Q: The target is the ferredoxin subunit of 3-phenylpropionate/trans-cinnamate dioxygenase from Pseudomonadota: MAEDFHRVARLSDIADDEPLGVDLNGRQIALFRIDGEIHATDNICPHQYALLSDGYVEDGCVECPLHQARFDIRSGAVLCGPTDRALTVHAVRIDEGDVLVAIRA

The starting binder is an antibody Fv: VH: QVQLVQSGAEVKKPGASVKVSCKASGYTFTDYSIEWVRQAPRQGLEWMGEIAPKHDFKRLNQKFKDRVTMTRDTSTSTVYMELSSLRSEDTAVYYCARKSYGDGLDYWGQGTLVTVSS VL: DIVMTQTPLSLSVTPGQPASISCRSSQSVLEYLDIIFLYWYLHKPGQPPQLLIYEASKRYSGVPDRFSGSGSGTDFTLKISRVEAEDVGVYYCMQIDLSSATFGGGTKVEIK

Computed backbone of the complex, before any changes:
Amino acid sequence: MAEDFHRVARLSDIADDEPLGVDLNGRQIALFRIDGEIHATDNICPHQYALLSDGYVEDGCVECPLHQARFDIRSGAVLCGPTDRALTVHAVRIDEGDVLVAIRA
Amino acid sequence: QVQLVQSGAEVKKPGASVKVSCKASGYTFTDYSIEWVRQAPRQGLEWMGEIAPKHDFKRLNQKFKDRVTMTRDTSTSTVYMELSSLRSEDTAVYYCARKSYGDGLDYWGQGTLVTVSS
Amino acid sequence: DIVMTQTPLSLSVTPGQPASISCRSSQSVLEYLDIIFLYWYLHKPGQPPQLLIYEASKRYSGVPDRFSGSGSGTDFTLKISRVEAEDVGVYYCMQIDLSSATFGGGTKVEIK
């Protein structure tokens, strides 16, 4: 696993229940604030081409805006819907108000 | 059987608006998005945008974003596309199409001819 | 803005002979989780378009196996191994990116 963290956003840019989409070297990343903690996942829904940053966040889960696939944001686990493909979760570090992400494969 | 049935042909003057309906049947309406595609005479296909009915999520072609409104009525399983400030270049056949889980447009409406003339 | 360029603009084909249609994008077509977001449609006059190929190479249900799609990145091809009279019409490629979809300009296929 790479330990290479890159700055992708300011902490202040990420509100509760408002996911933020960012581009890290061509990889589409979604950032979520859940219970005061920042989480990062792939932004492209693994079932169908849609951005999870356009989706609906509730109770630590995100729902794809096009179809009813739901994922646990912390683990990437599929909770329900037409897919069994898990969401890839990335490592996050906070440094002086900057959000840093290390991509996982 | 999946069907998409569109409203009838319309003739409009420049500057007016048109609203085309697309009624879906034969599947769970809120499970699939509907896209709008048009074709002007002797032109190719042009994507206008899409609407996902469950949460009213929309993606619009930036070319039309100020003139197009897409809505849905889940109680009648119907989507609508409204194009305002019509110009003669908006003369086209307008199609609604259902987006499959593989993201291809697998079922299409019959098309609605909109003619814009002075 | 992604531009999808199709060549040739038209084909006139002897029945039973192969046809090949090219679609080139101005940027790499999106690929994610082994899915290539490129599609082919056939539009016959007086009918709505019909889906032929999804995900660059997969035939939609009911599409004859004489149709095949291939390619990745910026270069894609639709092949018809033996053109039949029912294959006449305008063929369009389409790509989907994060914010929009774009059709190619079309390739008209005729029987000579």
């Amino acid at each position: 696993m790479a330990e290479d963290f890159h700055r992708v956003a300011r902490l202040s840019d990420i509100a509760d229940d408002e996911p933020l989409g960012v581009d890290l070297n061509g990889r589409q990343i979604a950032l979520f604030r859940i219970d005061g903690e920042i989480h990062a996942t792939d932004n492209i829904c693994p079932h169908q081409y849609a951005l999870l940053s356009d989706g609906y966040v509730e109770d630590g889960c995100v729902e794809c805006p096009l179809h009813q696939a739901r994922f646990d944001i912390r683990s990437g686990a599929v909770l329900c819907g037409p897919t069994d493909r898990a969401l890839t979760v990335h490592a996050v570090r906070i440094d002086e108000g900057d959000v840093l992400v290390a991509i996982r494969a | 059987q999946v069907q998409l049935v569109q409203s009838g042909a319309e003739v409009k003057k420049p500057g007016a608006s048109v609203k085309v309906s697309c009624k879906a049947s034969g599947y769970t309406f809120t499970d699939y998005s509907i896209e709008w595609v048009r074709q002007a005479p002797r032109q190719g296909l042009e994507w206008m945008g899409e609407i996902a009915p469950k949460h009213d999520f929309k993606r619009l072609n930036q070319k039309f974003k100020d003139r197009v409104t897409m809505t849905r009525d889940t109680s009648t399983s119907t989507v609508y596309m409204e194009l305002s400030s019509l110009r003669s270049e908006d003369t086209a056949v307008y199609y609604c199409a259902r987006k499959s889980y593989g993201d291809g447009l697998d079922y299409w409406g019959q098309g609605t001819l909109v003619t814009v003339s002075s | 803005d992604i531009v999808m360029t199709q060549t040739p603009l038209s084909l006139s084909v002897t029945p039973g002979q192969p046809a090949s249609i090219s679609c080139r994008s101005s940027q790499s077509v999106l690929e994610y989780l082994d899915i290539i977001f490129l599609y082919w449609y056939l539009h016959k006059p007086g009918q709505p378009p019909q889906l032929l190929i999804y995900e660059a190479s997969k035939r939609y249900s009911g599409v004859p196996d004489r149709f095949s799609g291939s390619g990745s990145g910026t270069d894609f091809t639709l092949k018809i191994s033996r053109v039949e009279a029912e294959d006449v019409g305008v063929y369009y490629c389409m790509q989907i990116d994060l914010s929009s979809a774009t059709f190619g300009g079309g390739t008209k296929v005729e029987i000579k």

What is the site like?

A: It is mostly loops, including Ile44 to Leu51 and Pro65 to Gln68, along with the acidic Asp42, Asp54 and Glu63. Target residues carry no prefix, while H: and L: mark the antibody's heavy and light chains, each numbered sequentially. All structures and binding effects here are computed, not measured.

Q: What comes of changing H:tyrosine 101 to aspartate and L:aspartate 97 to threonine?

A: This mutant ranks higher than the start and becomes the current lead. In CDR-H3, H:Tyr101 lies against His47, His67 and Pro82. Aspartate keeps His47 and Pro82 and hydrogen-bonds to His67, which may explain the gain, though the changes are not separated. Both residues at L:97 only graze Tyr49.

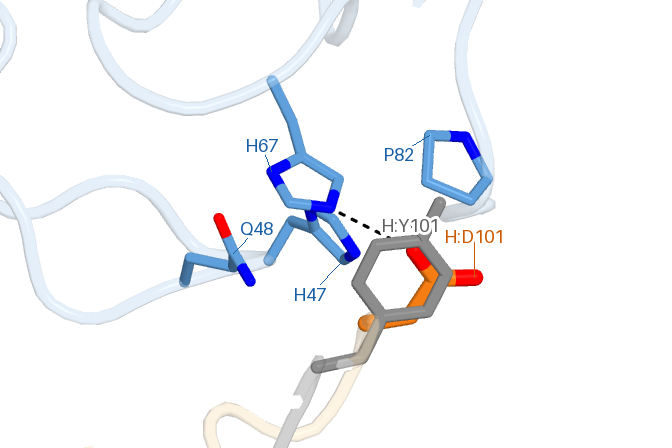
H:tyrosine 101 (gray) to aspartate (orange), with target residues His47, Gln48, His67 and Pro82 in blue. The close-ups each come from a single predicted structure, whose polar contacts are dashed; the discussion ignores those that don't recur across predictions.

Q: How about H:histidine 55 to aspartate with L:tyrosine 32 to valine?

A: It ranks far lower than the current lead, and no reliable pose emerges. In the lead, H:His55 rests on Tyr56, while L:Tyr32 hydrogen-bonds to Asp42 and the Ile44 backbone. Valine's side chain cannot make those bonds, and aspartate may be repelled by nearby Glu63.

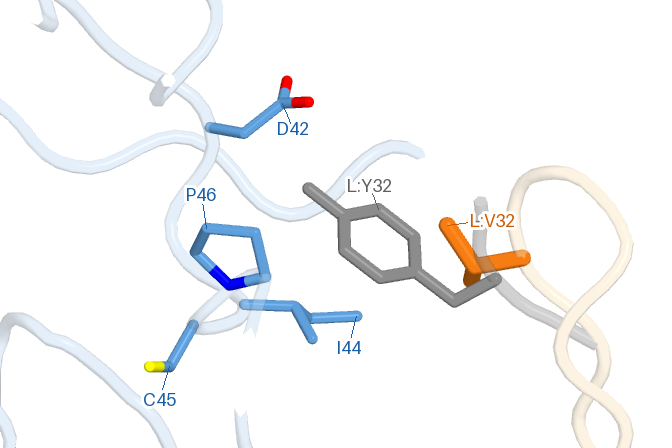
L:tyrosine 32 to valine, overlaid on the lead's pose, with Asp42, Ile44, Cys45 and Pro46.

Q: And H:histidine 55 to tryptophan with L:tyrosine 32 to isoleucine?

A: Predicted affinity is much lower, and the binder's placement is uncertain. Isoleucine also lacks tyrosine's hydroxyl and reach, while tryptophan may be too bulky beside Tyr56.

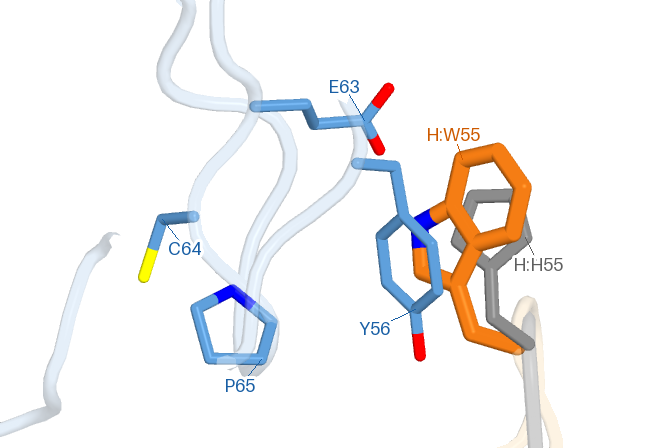
H:histidine 55 to tryptophan, overlaid on the lead's pose, with Tyr56, Glu63, Cys64 and Pro65.

Q: What about H:aspartate 31 to threonine and L:isoleucine 35 to leucine?

A: The ranking hardly moves, so the lead stays. H:Asp31 hydrogen-bonds to Gln68, whereas threonine simply leans on it, and leucine meets Arg85 as isoleucine does. A new salt bridge from L:Asp34 to Arg85 may offset the lost bond.

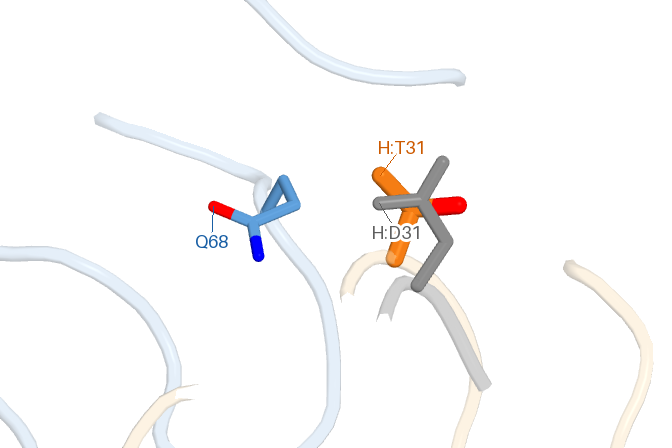
H:aspartate 31 to threonine, beside Gln68.

Q: H:aspartate 31 to asparagine, with L:threonine 97 to serine?

A: Predicted affinity is about the same, and neither change is kept. Asparagine preserves the hydrogen bond to Gln68, suggesting that the charge is dispensable. Serine, like threonine, only brushes Tyr49.

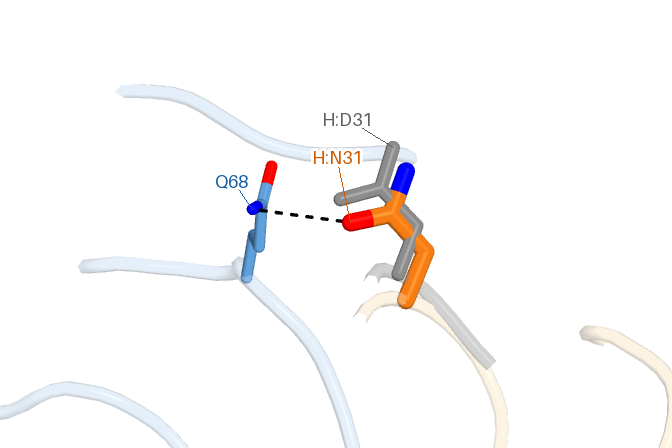
H:aspartate 31 to asparagine, beside Gln68.

Q: What happens with H:phenylalanine 57 to methionine and L:tyrosine 32 to phenylalanine?

A: The modelled interaction gets much weaker, with no dependable structure. The lead's H:Phe57 sits against Asp54, Pro65 and Leu66, where flexible methionine may fit less well than a flat ring. Phenylalanine at L:32 keeps the ring but lacks the hydrogen-bonding hydroxyl. Either change could be responsible.

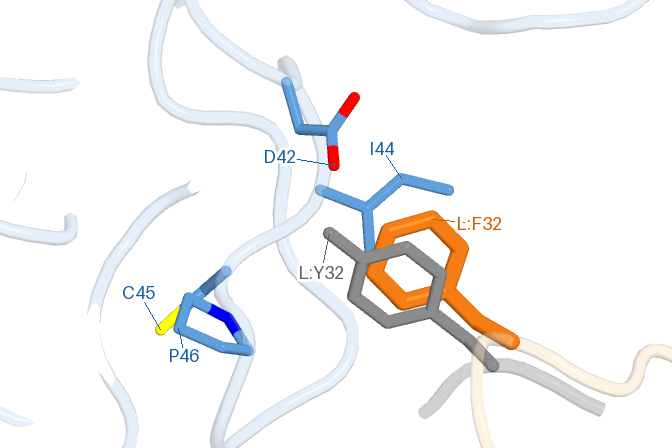
L:tyrosine 32 to phenylalanine, with Asp42, Ile44, Cys45 and Pro46.

Q: And H:phenylalanine 57 to lysine with L:threonine 97 to asparagine?

A: This mutant ranks far lower and cannot be placed with confidence. Since L:Thr97 hardly meets the target, the likelier cause is lysine, which brings a charge to the nonpolar Pro65 and Leu66.

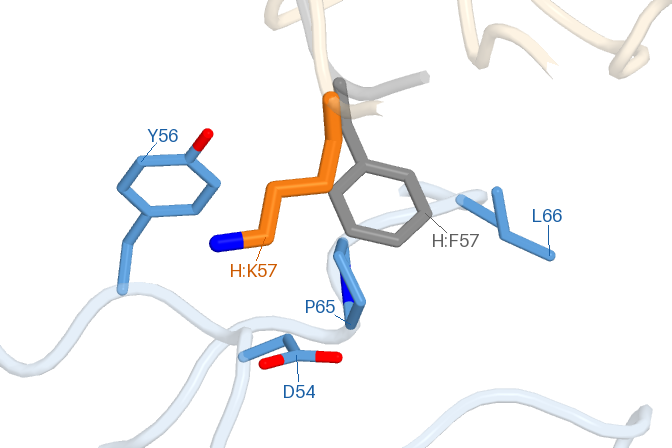
H:phenylalanine 57 to lysine, with Asp54, Tyr56, Pro65 and Leu66.

Q: How do H:alanine 52 to leucine and H:aspartate 101 to valine fare?

A: Predicted affinity is far lower, and the pose is unresolved. H:Ala52 already touches Leu66, so leucine may crowd it. Valine's side chain, meanwhile, cannot replace aspartate's hydrogen bond to His67.

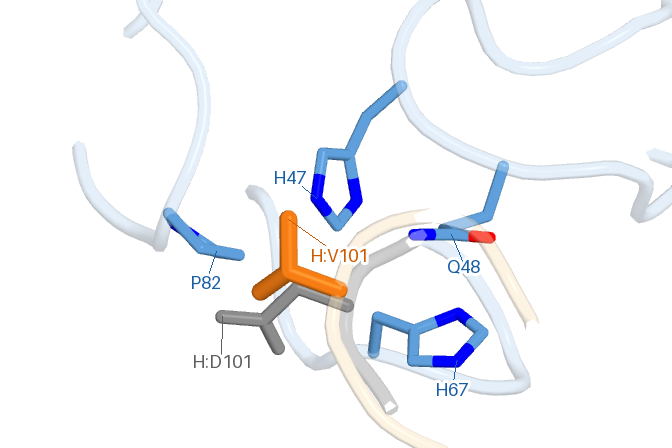
H:aspartate 101 to valine, with His47, Gln48, His67 and Pro82.

Q: What about H:phenylalanine 57 to isoleucine and H:aspartate 103 to serine?

A: The pair ranks much lower, without a trustworthy pose. Isoleucine removes the ring from Pro65 and Leu66. H:Asp103 lies against Gln48 and hydrogen-bonds to the Tyr49 backbone, which serine may be too short to reach.

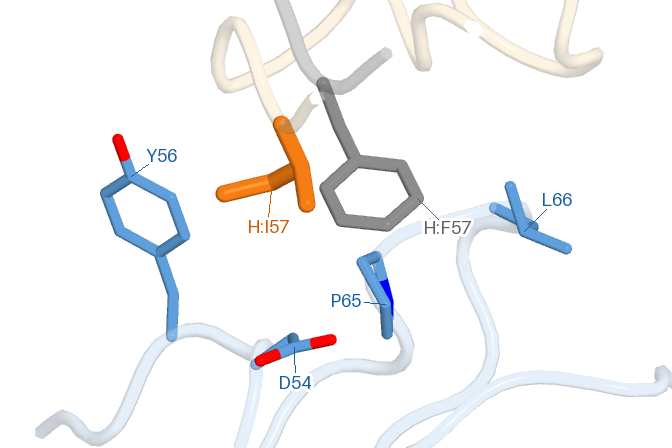
H:phenylalanine 57 to isoleucine, with Asp54, Tyr56, Pro65 and Leu66.

Q: H:aspartate 31 to tryptophan, with L:isoleucine 35 to glutamate?

A: The modelled interaction gets far weaker, and its geometry is uncertain. Tryptophan may be too large where aspartate bonds to Gln68. Glutamate could in principle pair with Arg85, which L:Ile35 touches, but no such benefit shows here.

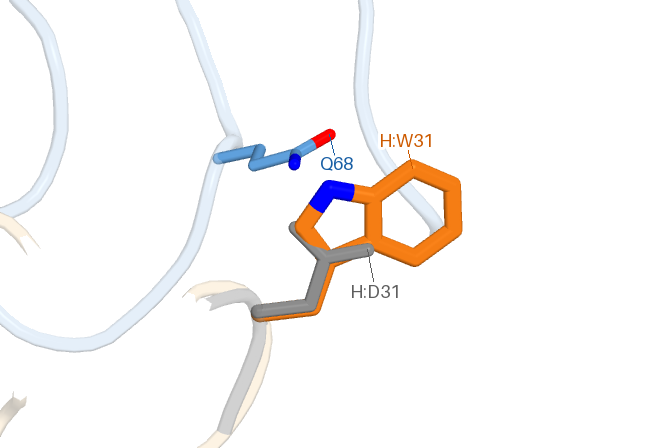
H:aspartate 31 to tryptophan, overlaid on the lead's pose, beside Gln68.

Q: And H:aspartate 31 to serine with L:threonine 97 to histidine?

A: It ranks about level with the current lead, which stays. H:Ser31 trades the Gln68 bond for a backbone hydrogen bond to His67, and L:His97 only skims Tyr49. Small polar residues seem interchangeable at H:31.

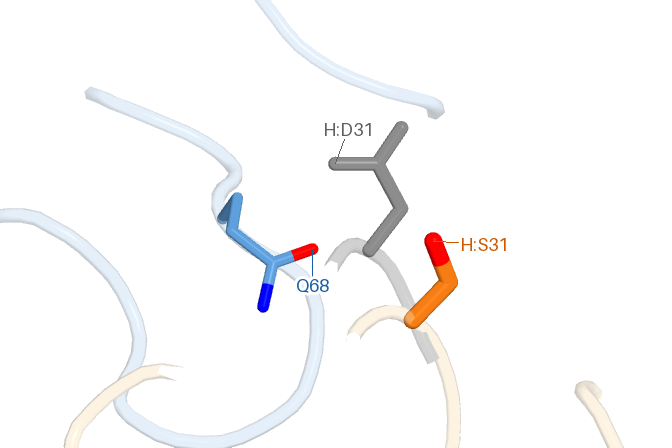
H:aspartate 31 to serine, beside Gln68.

Q: What follows from H:lysine 54 to histidine and L:leucine 30 to methionine?

A: Predicted affinity is essentially unchanged, so neither is adopted. Histidine gives up lysine's salt bridge with Glu63 but touches and hydrogen-bonds to Gln68, perhaps an even exchange. Methionine takes over leucine's contact with Tyr49.

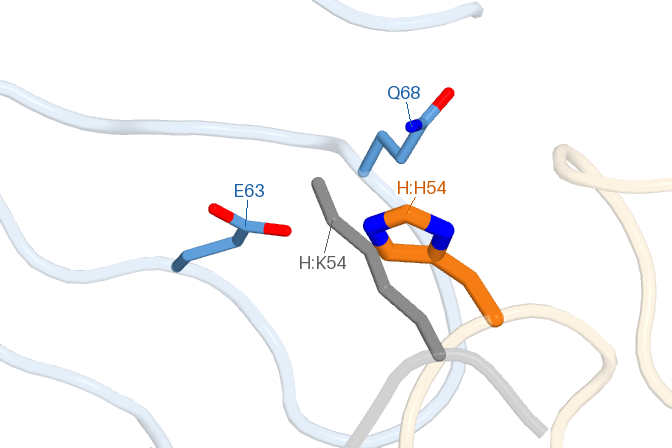
H:lysine 54 to histidine, with Glu63 and Gln68.

Q: How about L:leucine 30 to alanine and L:phenylalanine 37 to leucine?

A: The modelled interaction gets much stronger, making this the current lead. Both CDR-L1 positions touch Tyr49 before and after. L:Tyr32 now reaches Tyr49 too, and H:Lys54 adds packing against Glu63, while H:Asp31 loses its Gln68 bond. The loop may settle better around Tyr49, but the contacts do not fully explain so large a gain.

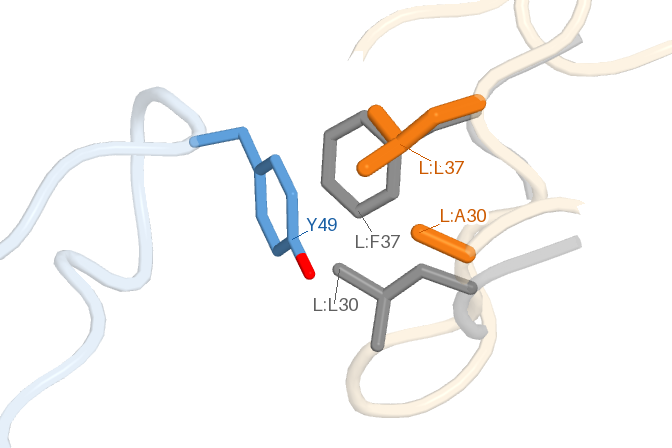
L:leucine 30 to alanine and L:phenylalanine 37 to leucine, around Tyr49.

Q: What about H:serine 33 to alanine and L:leucine 37 to tyrosine?

A: Predicted affinity is higher, and both changes join the current lead. Either residue at H:33 only grazes Leu66, and L:Tyr37 keeps the Tyr49 contact. L:Tyr32 gains packing against Asp42 and Pro46 but loses Tyr49 and its Ile44 backbone bond. Neither change can take sole credit, though L:37 evidently need not be small.

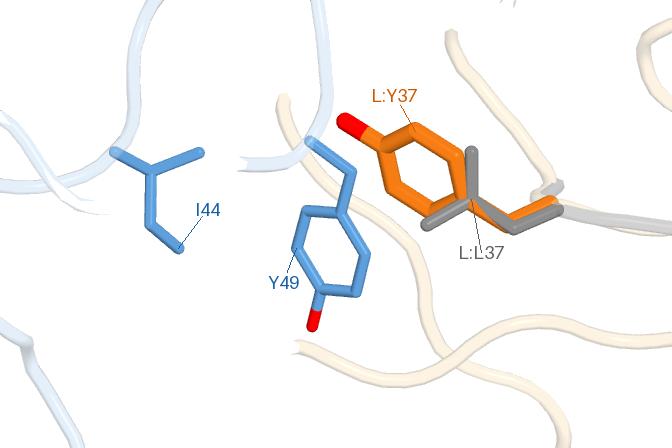
L:leucine 37 to tyrosine, with Ile44 and Tyr49.

Q: H:histidine 55 to phenylalanine, with L:leucine 33 to valine?

A: This mutant ranks lower. Phenylalanine keeps the Tyr56 contact but also sets a nonpolar ring against charged Glu63. L:Leu33 rests on Arg85, whereas the shorter valine finds no consistent partner. Both effects may contribute.

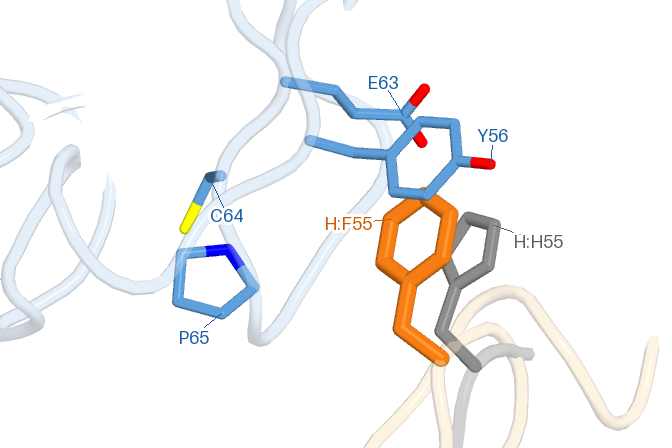
H:histidine 55 to phenylalanine, with Tyr56, Glu63, Cys64 and Pro65.

Q: And H:phenylalanine 57 to isoleucine with H:aspartate 103 to alanine?

A: Predicted affinity is much lower. Isoleucine holds on to Pro65 but loses Asp54 and Leu66. Alanine drops the bond to the Tyr49 backbone and scarcely reaches Gln48, so two parts of the interface thin out together.

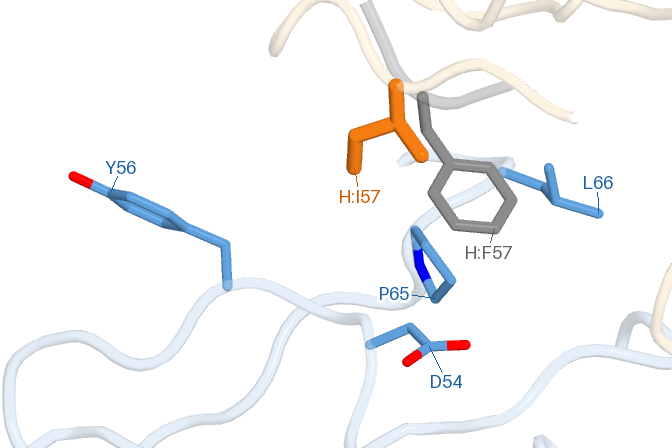
H:phenylalanine 57 to isoleucine, with Asp54, Tyr56, Pro65 and Leu66.

Q: What comes of H:phenylalanine 57 to asparagine and H:aspartate 101 to leucine?

A: The modelled interaction gets weaker. Asparagine keeps Pro65 and loses Asp54 and Leu66, though a new hydrogen bond to Tyr56 may soften the loss. Leucine touches His67 and Pro82 but lacks the packing and backbone hydrogen bond that H:Asp101 makes with His47 in this lead.

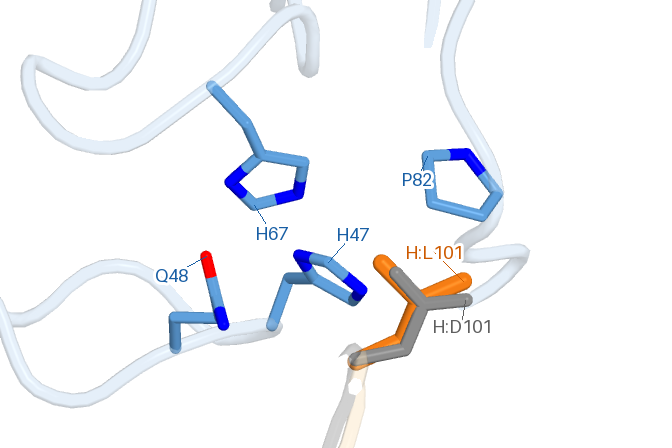
H:aspartate 101 to leucine, with His47, Gln48, His67 and Pro82.

Q: How do H:aspartate 103 to serine and L:isoleucine 96 to serine fare?

A: They rank lower. H:Ser103 loses the bond to the Tyr49 backbone and only brushes Gln48 and Tyr49. L:Ser96 hardly reaches Tyr49, where isoleucine sits against it. Both serines appear too short.

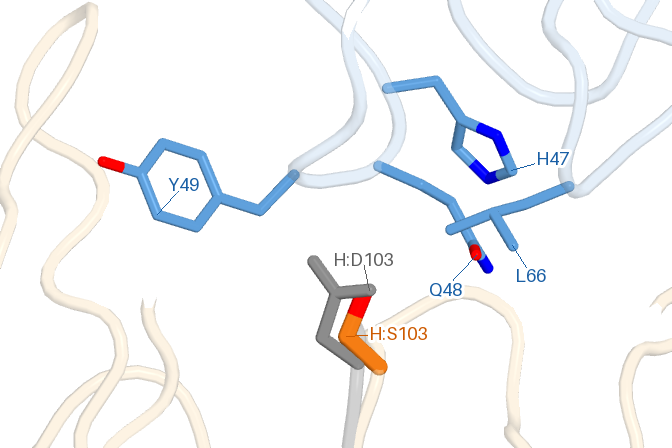
H:aspartate 103 to serine, with His47, Gln48, Tyr49 and Leu66.

Q: Which design ranks highest overall?

A: The one carrying H:Ala33, H:Asp101, L:Ala30, L:Tyr37 and L:Thr97. It ranks far higher than the start, and its interface is predicted with confidence: VH: QVQLVQSGAEVKKPGASVKVSCKASGYTFTDYAIEWVRQAPRQGLEWMGEIAPKHDFKRLNQKFKDRVTMTRDTSTSTVYMELSSLRSEDTAVYYCARKSDGDGLDYWGQGTLVTVSS VL: DIVMTQTPLSLSVTPGQPASISCRSSQSVAEYLDIIYLYWYLHKPGQPPQLLIYEASKRYSGVPDRFSGSGSGTDFTLKISRVEAEDVGVYYCMQITLSSATFGGGTKVEIK

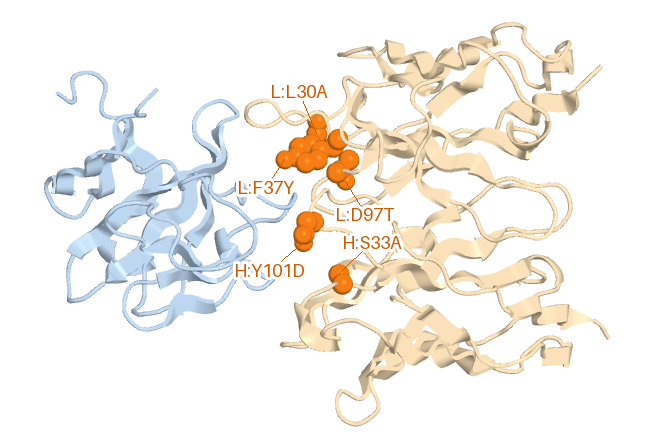
The whole final complex, with the target pale blue, the binder pale orange and side chains that differ from the start as orange spheres.

Q: What does this target want from a binder?

A: The predictions favor surrounding Tyr49 with nonpolar and aromatic side chains, here L:Ala30, L:Tyr37, L:Ile96 and L:Leu98, while H:Asp103 and H:Arg59 hydrogen-bond to its backbone. At Pro65 and Leu66 they favor the ring of H:Phe57, with a small H:Ala52 also against Leu66. They prefer aspartate at H:101 by His47, histidine at H:55 by Tyr56, and tyrosine at L:32 for its bond to Asp42. Arg85 is met by L:Leu33, L:Ile35 and a salt bridge from L:Asp34.

There is latitude at L:97, for histidine at H:54, and for small polar residues at H:31. The predictions weigh against replacing H:Phe57, H:His55 or L:Tyr32, shortening H:Asp103, L:Leu33 or L:Ile96, making H:101 aliphatic, and adding bulk at H:31 or H:52. Because every mutant pairs two changes, each single-position preference remains an inference.